# Tuning an antibody Fv against an endonuclease

The target was an endonuclease, an enzyme that cuts within nucleic acid chains, and the sequence used may represent a single domain of it.

Target sequence: MSETPWWLYLLDCDGRLYTGISTDPQRRYQEHLSGGPKGARFTRAATQVSLLWSAEIGDRSLALRAEHRLRKLPRTRKLAVIEASLDGPAIKTLLSL

The binder was an antibody Fv of 224 residues, made of a VH and a VL domain.

Starting design: VH: EVQLVESGGGLVQPGGSLRLSCAASGLTDQQPYQRWVRQAPGKGLEWVSLIKDNGNINYADSVKGRFIISRHNSKNILYLQMNSLRAEDTAVYFCARRIIEEKKYVWGQGTAVTVSA VL: DIQLTQSPSFLSASVGDRVTITCRASQGDIWVVAWYQQKPGRAPKLLIYAASFLQSGVPSRFSGSGSGTVFTLTISSLQPEDFATYYCQQRSFGSFTFGQGTKLEIK

Computed backbone of the complex, before any changes:
């Protein structure tokens, strides 16, 4: 049975960066955009939400570790991830995974 | 395939103005970061300006106060209004965009601007 | 502002040679570096992203390495189409910063 991969992603919420994981980043982005009960508390107050970047990571355990490490990076490094358009292998390497 | 085409370059006198355009085709829904980069004759690449997904803008120090980046999202056009032009602004101007789905940047072929008396 | 300095600025080499171009950052903690190739009259072409990852469609004779303040681009066996100008670039601080370029000429 094939397993649905987990993705790591970054949103812009009125200029603030949000780090998340999901099996479907585009669907999760739409949930954040809607501002309803399925959105995260961080994103529900935002007037503008954009999906800036996503990358396929792997299983949920690996994605959770990637999320933790990415979330702790300074804003300037998160912006560098976005601007370089890193793929899964590149971001895992840069996060020491 | 995403393609970018710059236009609006030409010959202008010092102190004059030009407006550059960058039309995009083949785009999907998302255009988070759009840029202008220039290259003076015989010189290296120099970034000029950035407009982010949320509309926030950055300029190189050499152009602050004289150049204005803007965009028309529904037409997929990026603009650079260049005012108070100087001889050192003479360059080929490229636009570049980050394409999320393809995880890369796409560059146009450039439009030439010459500032001379 | 981060400044990137490439060395050498000019390099003369023959087909088949191995060449190395160095990019040094004025400040540490440059995390993401790209390398571009540019031929006269053409837009820059991305070769290497994230310091060491080869862009799709780029020949394997190109490689990148480095971290912190020093990064290198290596071409293991020069081909005629490799004679061009090479730029390093960082994207870490809300802007593109380019090195001054290295012109690689045929000997």
């Amino acid at each position: 049975m094939s397993e649905t991969p987990w993705w790591l992603y970054l949103l812009d919420c009125d200029g603030r960066l949000y780090t998340g994981i999901s099996t479907d980043p585009q669907r999760r982005y739409q949930e954040h955009l809607s501002g309803g009960p399925k959105g995260a508390r961080f994103t529900r107050a935002a007037t503008q939400v954009s999906l800036l970047w996503s990358a396929e990571i792997g299983d949920r355990s690996l994605a959770l570790r990637a999320e933790h490490r990415l979330r702790k990076l300074p804003r300037t490094r998160k912006l560098a991830v976005i601007e370089a358009s890193l793929d899964g292998p590149a971001i895992k390497t840069l996060l020491s995974l | 395939e995403v393609q970018l085409v710059e236009s609006g370059g030409g010959l202008v006198q010092p102190g004059g103005s030009l407006r550059l355009s960058c039309a995009a085709s083949g785009l999907t829904d998302q255009q988070p970061y759009q840029r202008w980069v220039r290259q003076a004759p015989g010189k290296g690449l120099e970034w000029v300006s950035l407009i982010k997904d949320n509309g926030n803008i950055n300029y190189a120090d050499s152009v602050k106060g004289r150049f204005i980046i803007s965009r028309h999202n529904s037409k997929n056009i990026l603009y650079l209004q260049m005012n108070s032009l100087r001889a050192e602004d003479t360059a080929v101007y490229f636009c570049a965009r980050r394409i999320i789905e393809e995880k890369k940047y796409v560059w146009g072929q450039g439009t030439a601007v010459t500032v001379s008396a | 502002d981060i400044q990137l300095t490439q060395s050498p600025s000019f390099l003369s080499a023959s087909v088949g040679d191995r060449v190395t171009i160095t990019c040094r950052a004025s400040q540490g903690d440059i995390w993401v570096v790209a390398w571009y190739q540019q031929k006269p009259g053409r837009a820059p072409k991305l070769l290497i992203y994230a310091a060491s990852f080869l862009q799709s469609g780029v020949p394997s004779r190109f490689s990148g390495s480095g971290s912190g303040t020093v990064f290198t681009l290596t071409i293991s066996s020069l081909q005629p189409e490799d004679f061009a100008t090479y730029y390093c670039q960082q994207r870490s601080f809300g802007s593109f910063t380019f090195g001054q370029g290295t012109k690689l000429e045929i000997k």

The site on the target combined strand residues, including D12 and S50 to S54, with a largely helical stretch from L73 to L94. It offered hydrophobic side chains such as L52, V81 and I82, alongside the acidic D12, E83 and D87 and the basic R77. In the starting design, VH lay against the strands and target I82 and E83, while VL covered the helical stretch.

All structures and outcomes here were computed from models of the interface, and none was measured. Numbering is sequential along each chain and follows no antibody scheme. Each round mutated the incumbent, the best design up to that point, and was compared with it.

## Round 1: VH D53H

VH D53H improved predicted binding. The aspartate in CDR-H2 had hydrogen-bonded to target S50, but it also held a negative charge close to target D12. Histidine formed a hydrogen bond with D12 and laid its ring against target D12, S50 and L52. The gain probably came from replacing a repulsion with a polar partner that also filled space. This design became the incumbent.

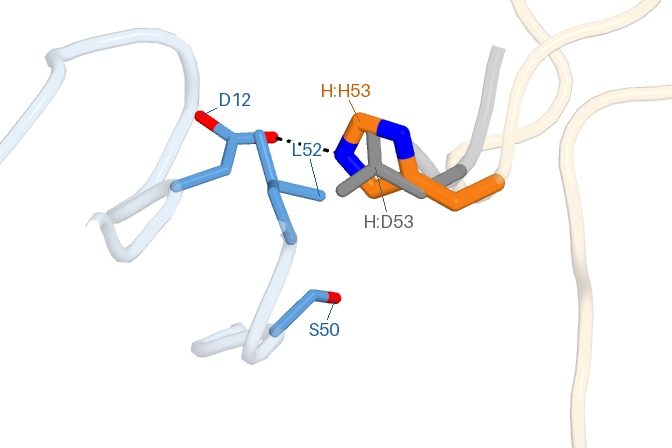
VH D53H is shown with the old side chain in gray, the new one in orange and target residues D12, S50 and L52 in blue. These views use one predicted model apiece and draw its polar contacts as dashes; the description keeps to bonds found in a majority of the models.

## Round 2: VH I100V

With VH I100V, predicted binding was essentially unchanged. The CDR-H3 isoleucine had only grazed target L51 and L52. Valine, one carbon smaller, settled against target L51, L52 and W53, and VH K103 picked up contact with target W7. The extra contacts brought no clear benefit, so the incumbent stayed.

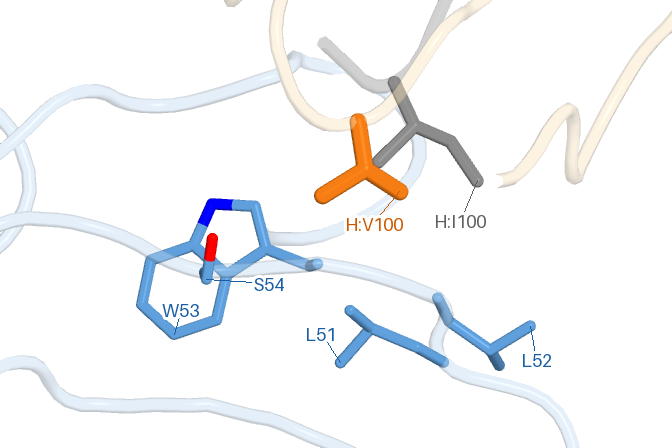
VH I100V is shown beside target L51, L52, W53 and S54.

## Round 3: VL V32L

VL V32L left the modelled interaction about as strong as before. In CDR-L1, valine had rested on target A84, whereas the longer leucine also reached target A80 and L86. VL R91 gained a hydrogen bond to the backbone of target A84. The nonpolar patch apparently had room for either side chain, and the mutation was not kept.

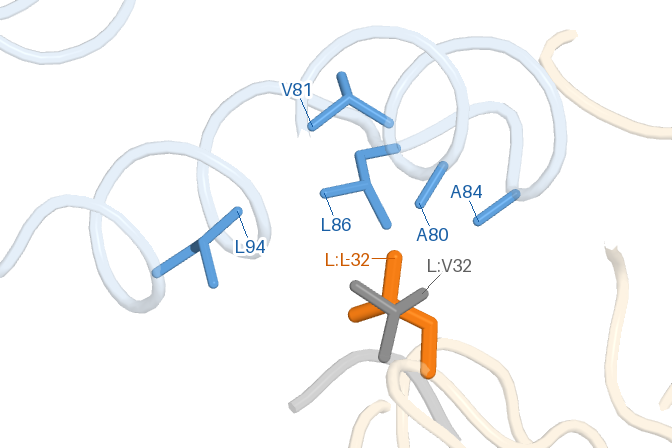
VL V32L is shown with target A80, V81, A84, L86 and L94.

## Round 4: VL F53L

The VL F53L variant was predicted to bind about as well as the incumbent. The CDR-L2 phenylalanine had covered target P89, A90 and T93. Leucine kept the first two contacts and lost the third, while VL F96 came to lie against target E83. An aromatic ring seemed dispensable here, but removing it offered no advantage, and phenylalanine remained.

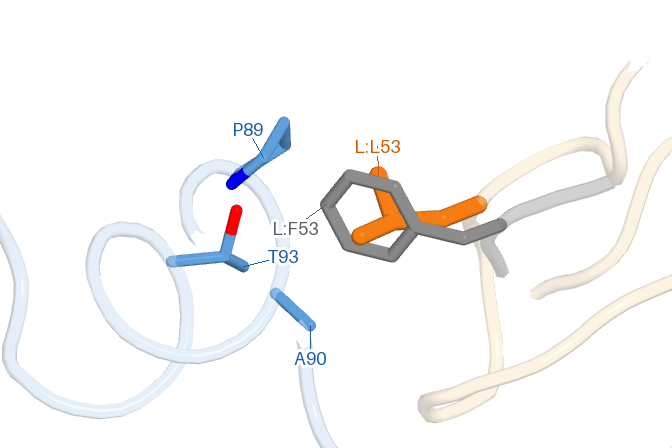
VL F53L is shown next to target P89, A90 and T93.

## Round 5: VH Y33N + R35N + H53F

VH Y33N + R35N + H53F reduced predicted binding. In CDR-H1, tyrosine 33 had packed against target I82 and E83, which asparagine hardly reached, and replacing arginine 35 removed a salt bridge to E83. Phenylalanine at VH 53 touched target D12, L52 and L79, but could not reproduce the histidine's hydrogen bond to D12.

VH Q31 gained a hydrogen bond to target S50, yet two acidic target residues had each lost a polar partner. That was a plausible cause, although no single mutation could be blamed. All three were discarded.

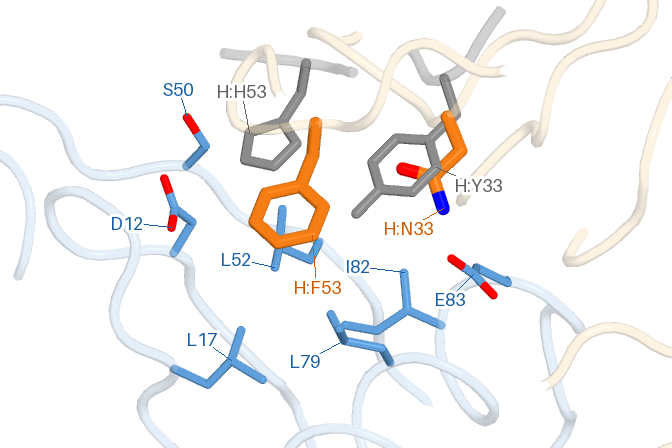
VH H53F and Y33N are shown among target D12, S50, L52, L79, I82 and E83.

## Round 6: VH R98V

VH R98V made little difference to predicted binding. The CDR-H3 arginine had hydrogen-bonded to the backbone of target L52 and leaned on target I82. Valine merely brushed target I82, E83 and S85, and VH H53 lost contact with target S50. The contacts did not explain why these losses cost so little, though holding a charged group in an interface carries its own penalty. The incumbent was retained.

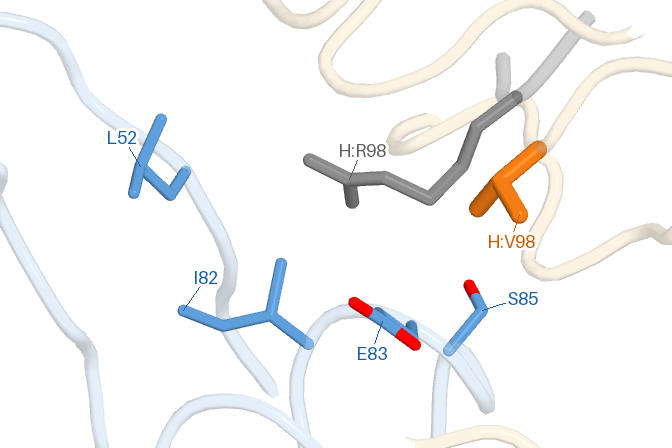
VH R98V is shown near target L52, I82, E83 and S85.

## Round 7: VL G94D

After VL G94D, the modelled interaction was much the same. The CDR-L3 glycine had lain just within reach of target E83, and the aspartate made only slight contact with target L79. The position appeared peripheral enough to tolerate a new charge. The mutation was set aside.

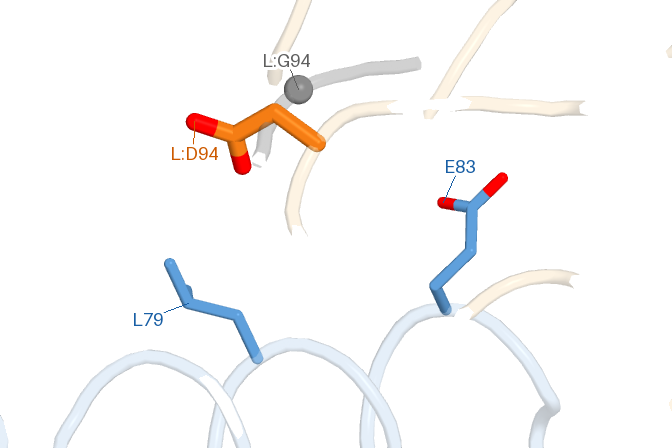
VL G94D is shown with target L79 and E83.

## Round 8: VH R35W + R98H + VL D29N

VH R35W + R98H + VL D29N was predicted to bind far worse. The complex could no longer be modelled with confidence, so no new contacts could be assigned. In the incumbent, VH R35 had formed a salt bridge with target E83, VL D29 had formed another with target R77, and VH R98 had contacted target L52 and I82.

Removing two charge pairs while adding a bulky tryptophan could have disrupted the fit, but the effects could not be separated. The incumbent stood.

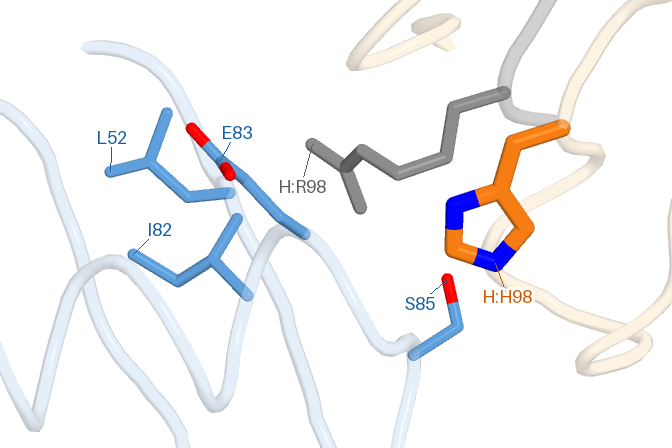
VH R98H is shown with target L52, I82, E83 and S85.

## Round 9: VH Y33V + VL Y49R

Predicted binding fell sharply with VH Y33V + VL Y49R, and no reliable arrangement of the complex emerged. VH Y33 had covered target I82 and E83, while the framework residue VL Y49 had packed against target D87 and hydrogen-bonded to it. Arginine might seem a natural partner for that aspartate, but complementary charge did not rescue this pair. Either lost ring, or both, may have mattered. Both tyrosines stayed.

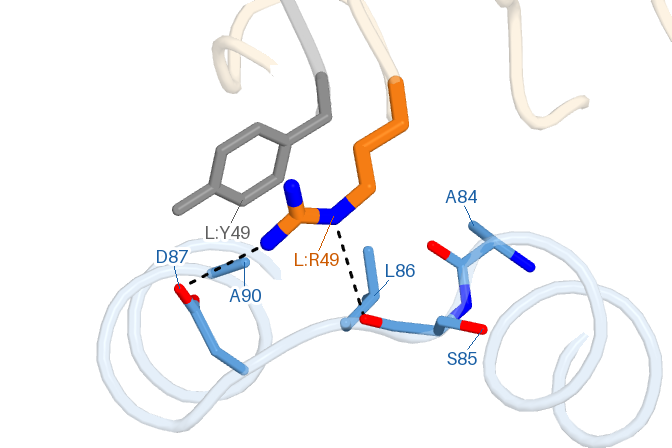
VL Y49R is shown beside target A84, S85, L86, D87 and A90.

## Round 10: VL F96W

The modelled interaction got stronger with VL F96W. The CDR-L3 phenylalanine had made no consistent contact with the target, and tryptophan only just reached target E83. So slight a contact did not explain the gain. One possibility was that the indole NH, which phenylalanine lacks, offered the carboxylate a hydrogen-bond donor. The variant became the incumbent.

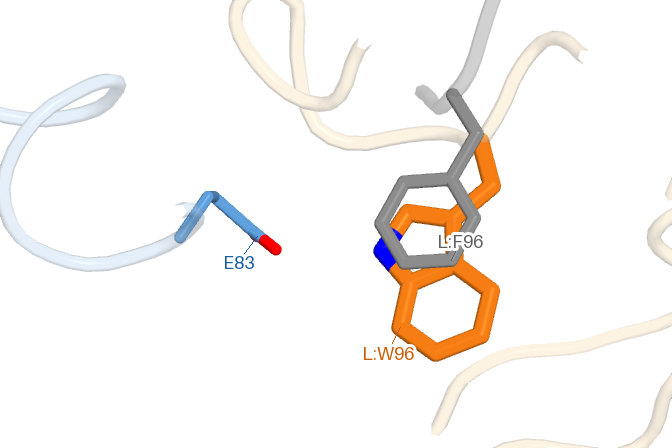
VL F96W is shown next to target E83.

## Round 11: VH Y105F + VL S92T

VH Y105F + VL S92T weakened the modelled interaction. The CDR-H3 tyrosine had hydrogen-bonded to target E83, whereas phenylalanine, lacking the hydroxyl, only skimmed target E83 and S85. In CDR-L3, the serine's faint contact with target A80 disappeared with threonine. The lost hydrogen bond was the likelier cause, though neither mutation was tested alone. Neither was kept.

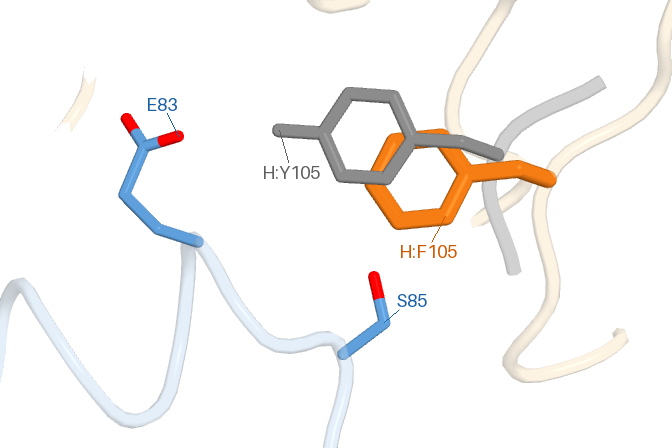
VH Y105F is shown with target E83 and S85.

## Round 12: VH I100V + VL G94D

The combination VH I100V + VL G94D was predicted to bind better. Valine rested on target L52 as isoleucine had, and the aspartate made no lasting target contact. The differences lay elsewhere: VH Q31 hydrogen-bonded to target Y29 and packed against target S50, and VH Y105 packed against target E83. Meanwhile, VH Y33, VL V32 and VL F53 lost contact with target E83, A84 and P89, respectively.

Each mutation had been neutral alone, before VL F96W was present. A small shift of the whole interface may have produced the gain, which the local contacts did not account for. Both mutations entered the incumbent.

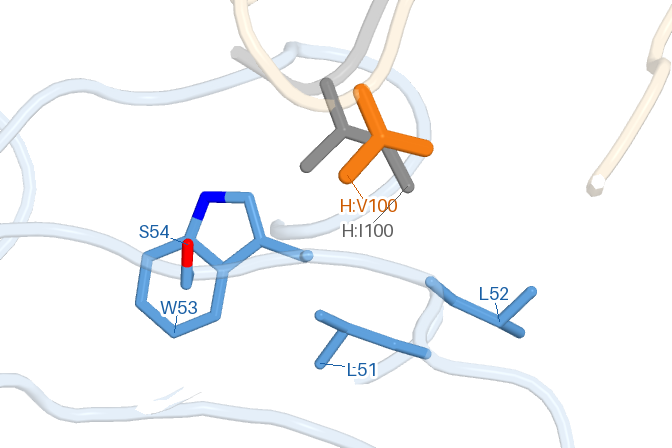
VH I100V is shown alongside target L51, L52, W53 and S54.

## Round 13: VL R91K

Predicted binding was reduced by VL R91K. The CDR-L3 arginine had packed against target E83 and hydrogen-bonded to the backbone of target A84. Lysine kept the packing but lost the bond, and VH Q31 also lost its bond to target Y29. Since the charge was conserved, the result suggested that the reach and multiple donors of the guanidinium group mattered. Arginine was retained.

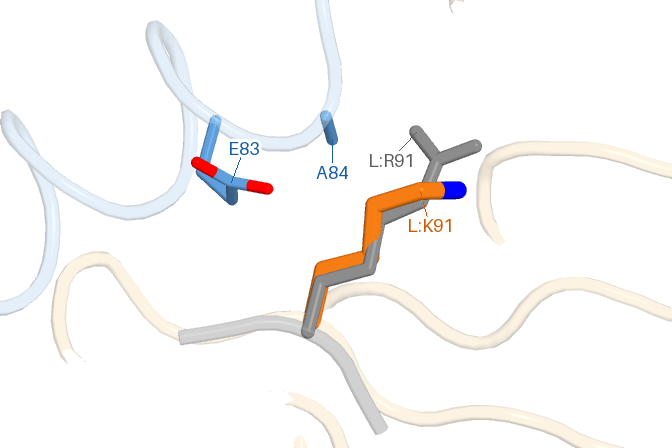
VL R91K is shown near target E83 and A84.

## Round 14: VH V100L + VL W31Y + A50S

With VH V100L + VL W31Y + A50S, the modelled interaction became much weaker. The CDR-L1 tryptophan had spanned target L73, R77, V81 and L94. Tyrosine added a hydrogen bond to R77 but gave up L73 and V81. Leucine at VH 100 touched target L51 and W53 in place of L52, and VL 50 remained marginal as either alanine or serine.

VH Q31 also lost its contacts with target Y29 and S50, while VL F53 regained target P89. Reduced coverage of the hydrophobic patch under the tryptophan was a reasonable suspect, though it was not isolated. The incumbent was unchanged.

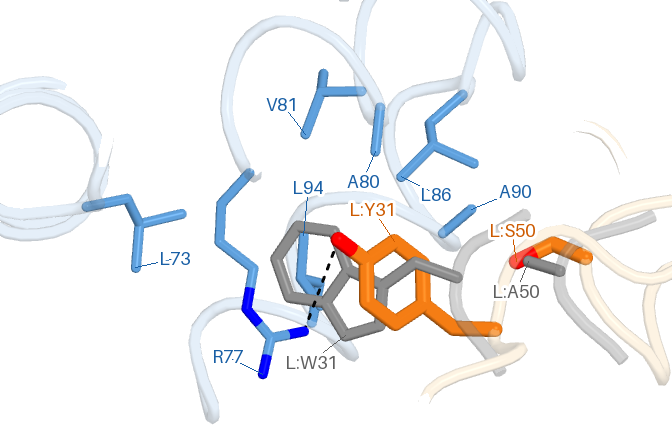
VL W31Y and A50S are shown among target L73, R77, V81, L86, A90 and L94.

## Round 15: VH H53W + V100W + Y105I

VH H53W + V100W + Y105I greatly reduced predicted binding. Tryptophan at VH 53 kept contact with target L52 but lost target D12, including the hydrogen bond. Tryptophan at VH 100 reached target I82 as well as L52. Isoleucine at VH 105 had no stable target contact, where tyrosine had both packed against and bonded to target E83.

A hydrogen bond that VL W96 made to E83 in the incumbent also vanished. New bonds from VH Y33 to E83 and from VH Q31 to the target L51 backbone did not compensate. The added bulk seemed a poor trade for the lost polar partners, and the variant was dropped.

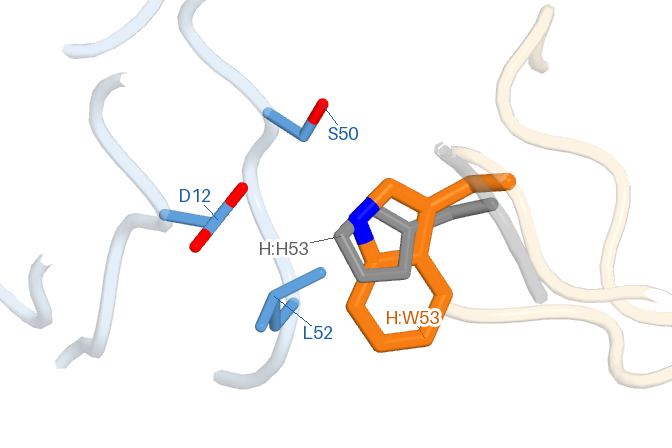
VH H53W is shown with target D12, S50 and L52.

## Round 16: VH N56G + R98L + VL V32L

VH N56G + R98L + VL V32L strengthened the modelled interaction. VH 56, in CDR-H2, made no steady contact before or after. Leucine at VH 98 traded the arginine's bond to the target L52 backbone for packing against target I82. Leucine at VL 32 kept contact with target A80 and added target E83.

CDR-H1 also engaged differently: VH Q30 met target L51 and VH P32 met target L52 and I82, while VH Q31 released target Y29 and S50. VH K103 lost contact with target D87. Better nonpolar packing around L52 and I82 may have driven the gain, but the credit belonged to the set, particularly as VL V32L had earlier been neutral alone. All three were carried forward.

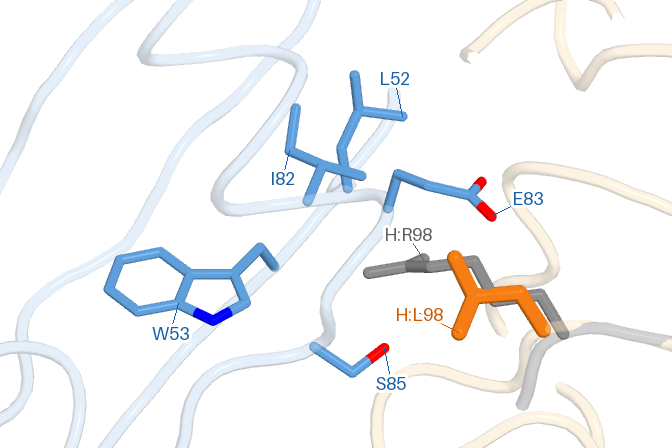
VH R98L is shown beside target L52, W53, I82, E83 and S85.

## Round 17: VH T28H

VH T28H had no appreciable effect on predicted binding. Neither threonine nor histidine at this CDR-H1 position engaged the target consistently, which fitted the neutral result, although VL F93 lost contact with target T76. The incumbent remained in place.

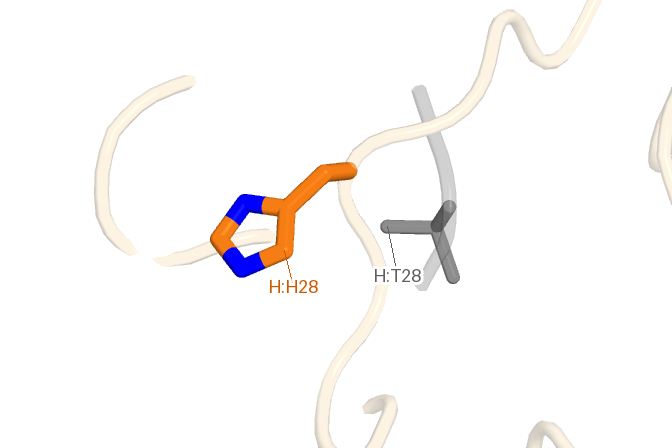
VH T28H is shown with no target residue close enough to be drawn.

## The resulting design

The best design came from round 16 and carried VH D53H + N56G + R98L + I100V with VL V32L + G94D + F96W. It was predicted to bind far better than the starting design, and its interface was modelled with confidence.

Final design: VH: EVQLVESGGGLVQPGGSLRLSCAASGLTDQQPYQRWVRQAPGKGLEWVSLIKHNGGINYADSVKGRFIISRHNSKNILYLQMNSLRAEDTAVYFCARLIVEEKKYVWGQGTAVTVSA VL: DIQLTQSPSFLSASVGDRVTITCRASQGDIWLVAWYQQKPGRAPKLLIYAASFLQSGVPSRFSGSGSGTVFTLTISSLQPEDFATYYCQQRSFDSWTFGQGTKLEIK

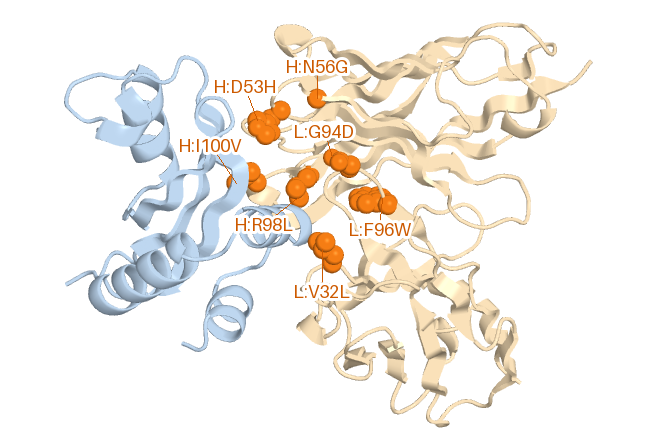
The whole final complex is shown with the target in pale blue, the binder in pale orange and the side chains that differ from the start as orange spheres.

## What this target wants from a binder

The predictions favored surrounding target E83 with positive charge and hydrogen-bond donors. In the final model, VH R35 supplied a salt bridge, VH Y105 and VL W96 supplied hydrogen bonds, VL R91 bonded to its backbone, and VH Y33 packed against it. Other polar groups had matching partners: VH H53 for target D12, VL D29 for target R77, VL Y49 for target D87 and VH K103 for target S54.

On the nonpolar surfaces, the models favored moderate aliphatic side chains, with VH V100 on target L51 to W53, VH L98 on target I82 and VL L32 on target A80. The broad patch formed by target L73, V81 and L94 appeared to suit the large ring of VL W31. VL 53 accepted phenylalanine or leucine, and VH 28 tolerated histidine.

The predictions argued against an acid facing target D12 and against lysine at VL 91. Designs that removed the salt bridges, replaced the contacting tyrosines, shrank VL W31 or enlarged VH 53 and VH 100 also fared worse, although those changes were only tested in combinations. Overall, the models favored adding packing while keeping the target's charged groups paired.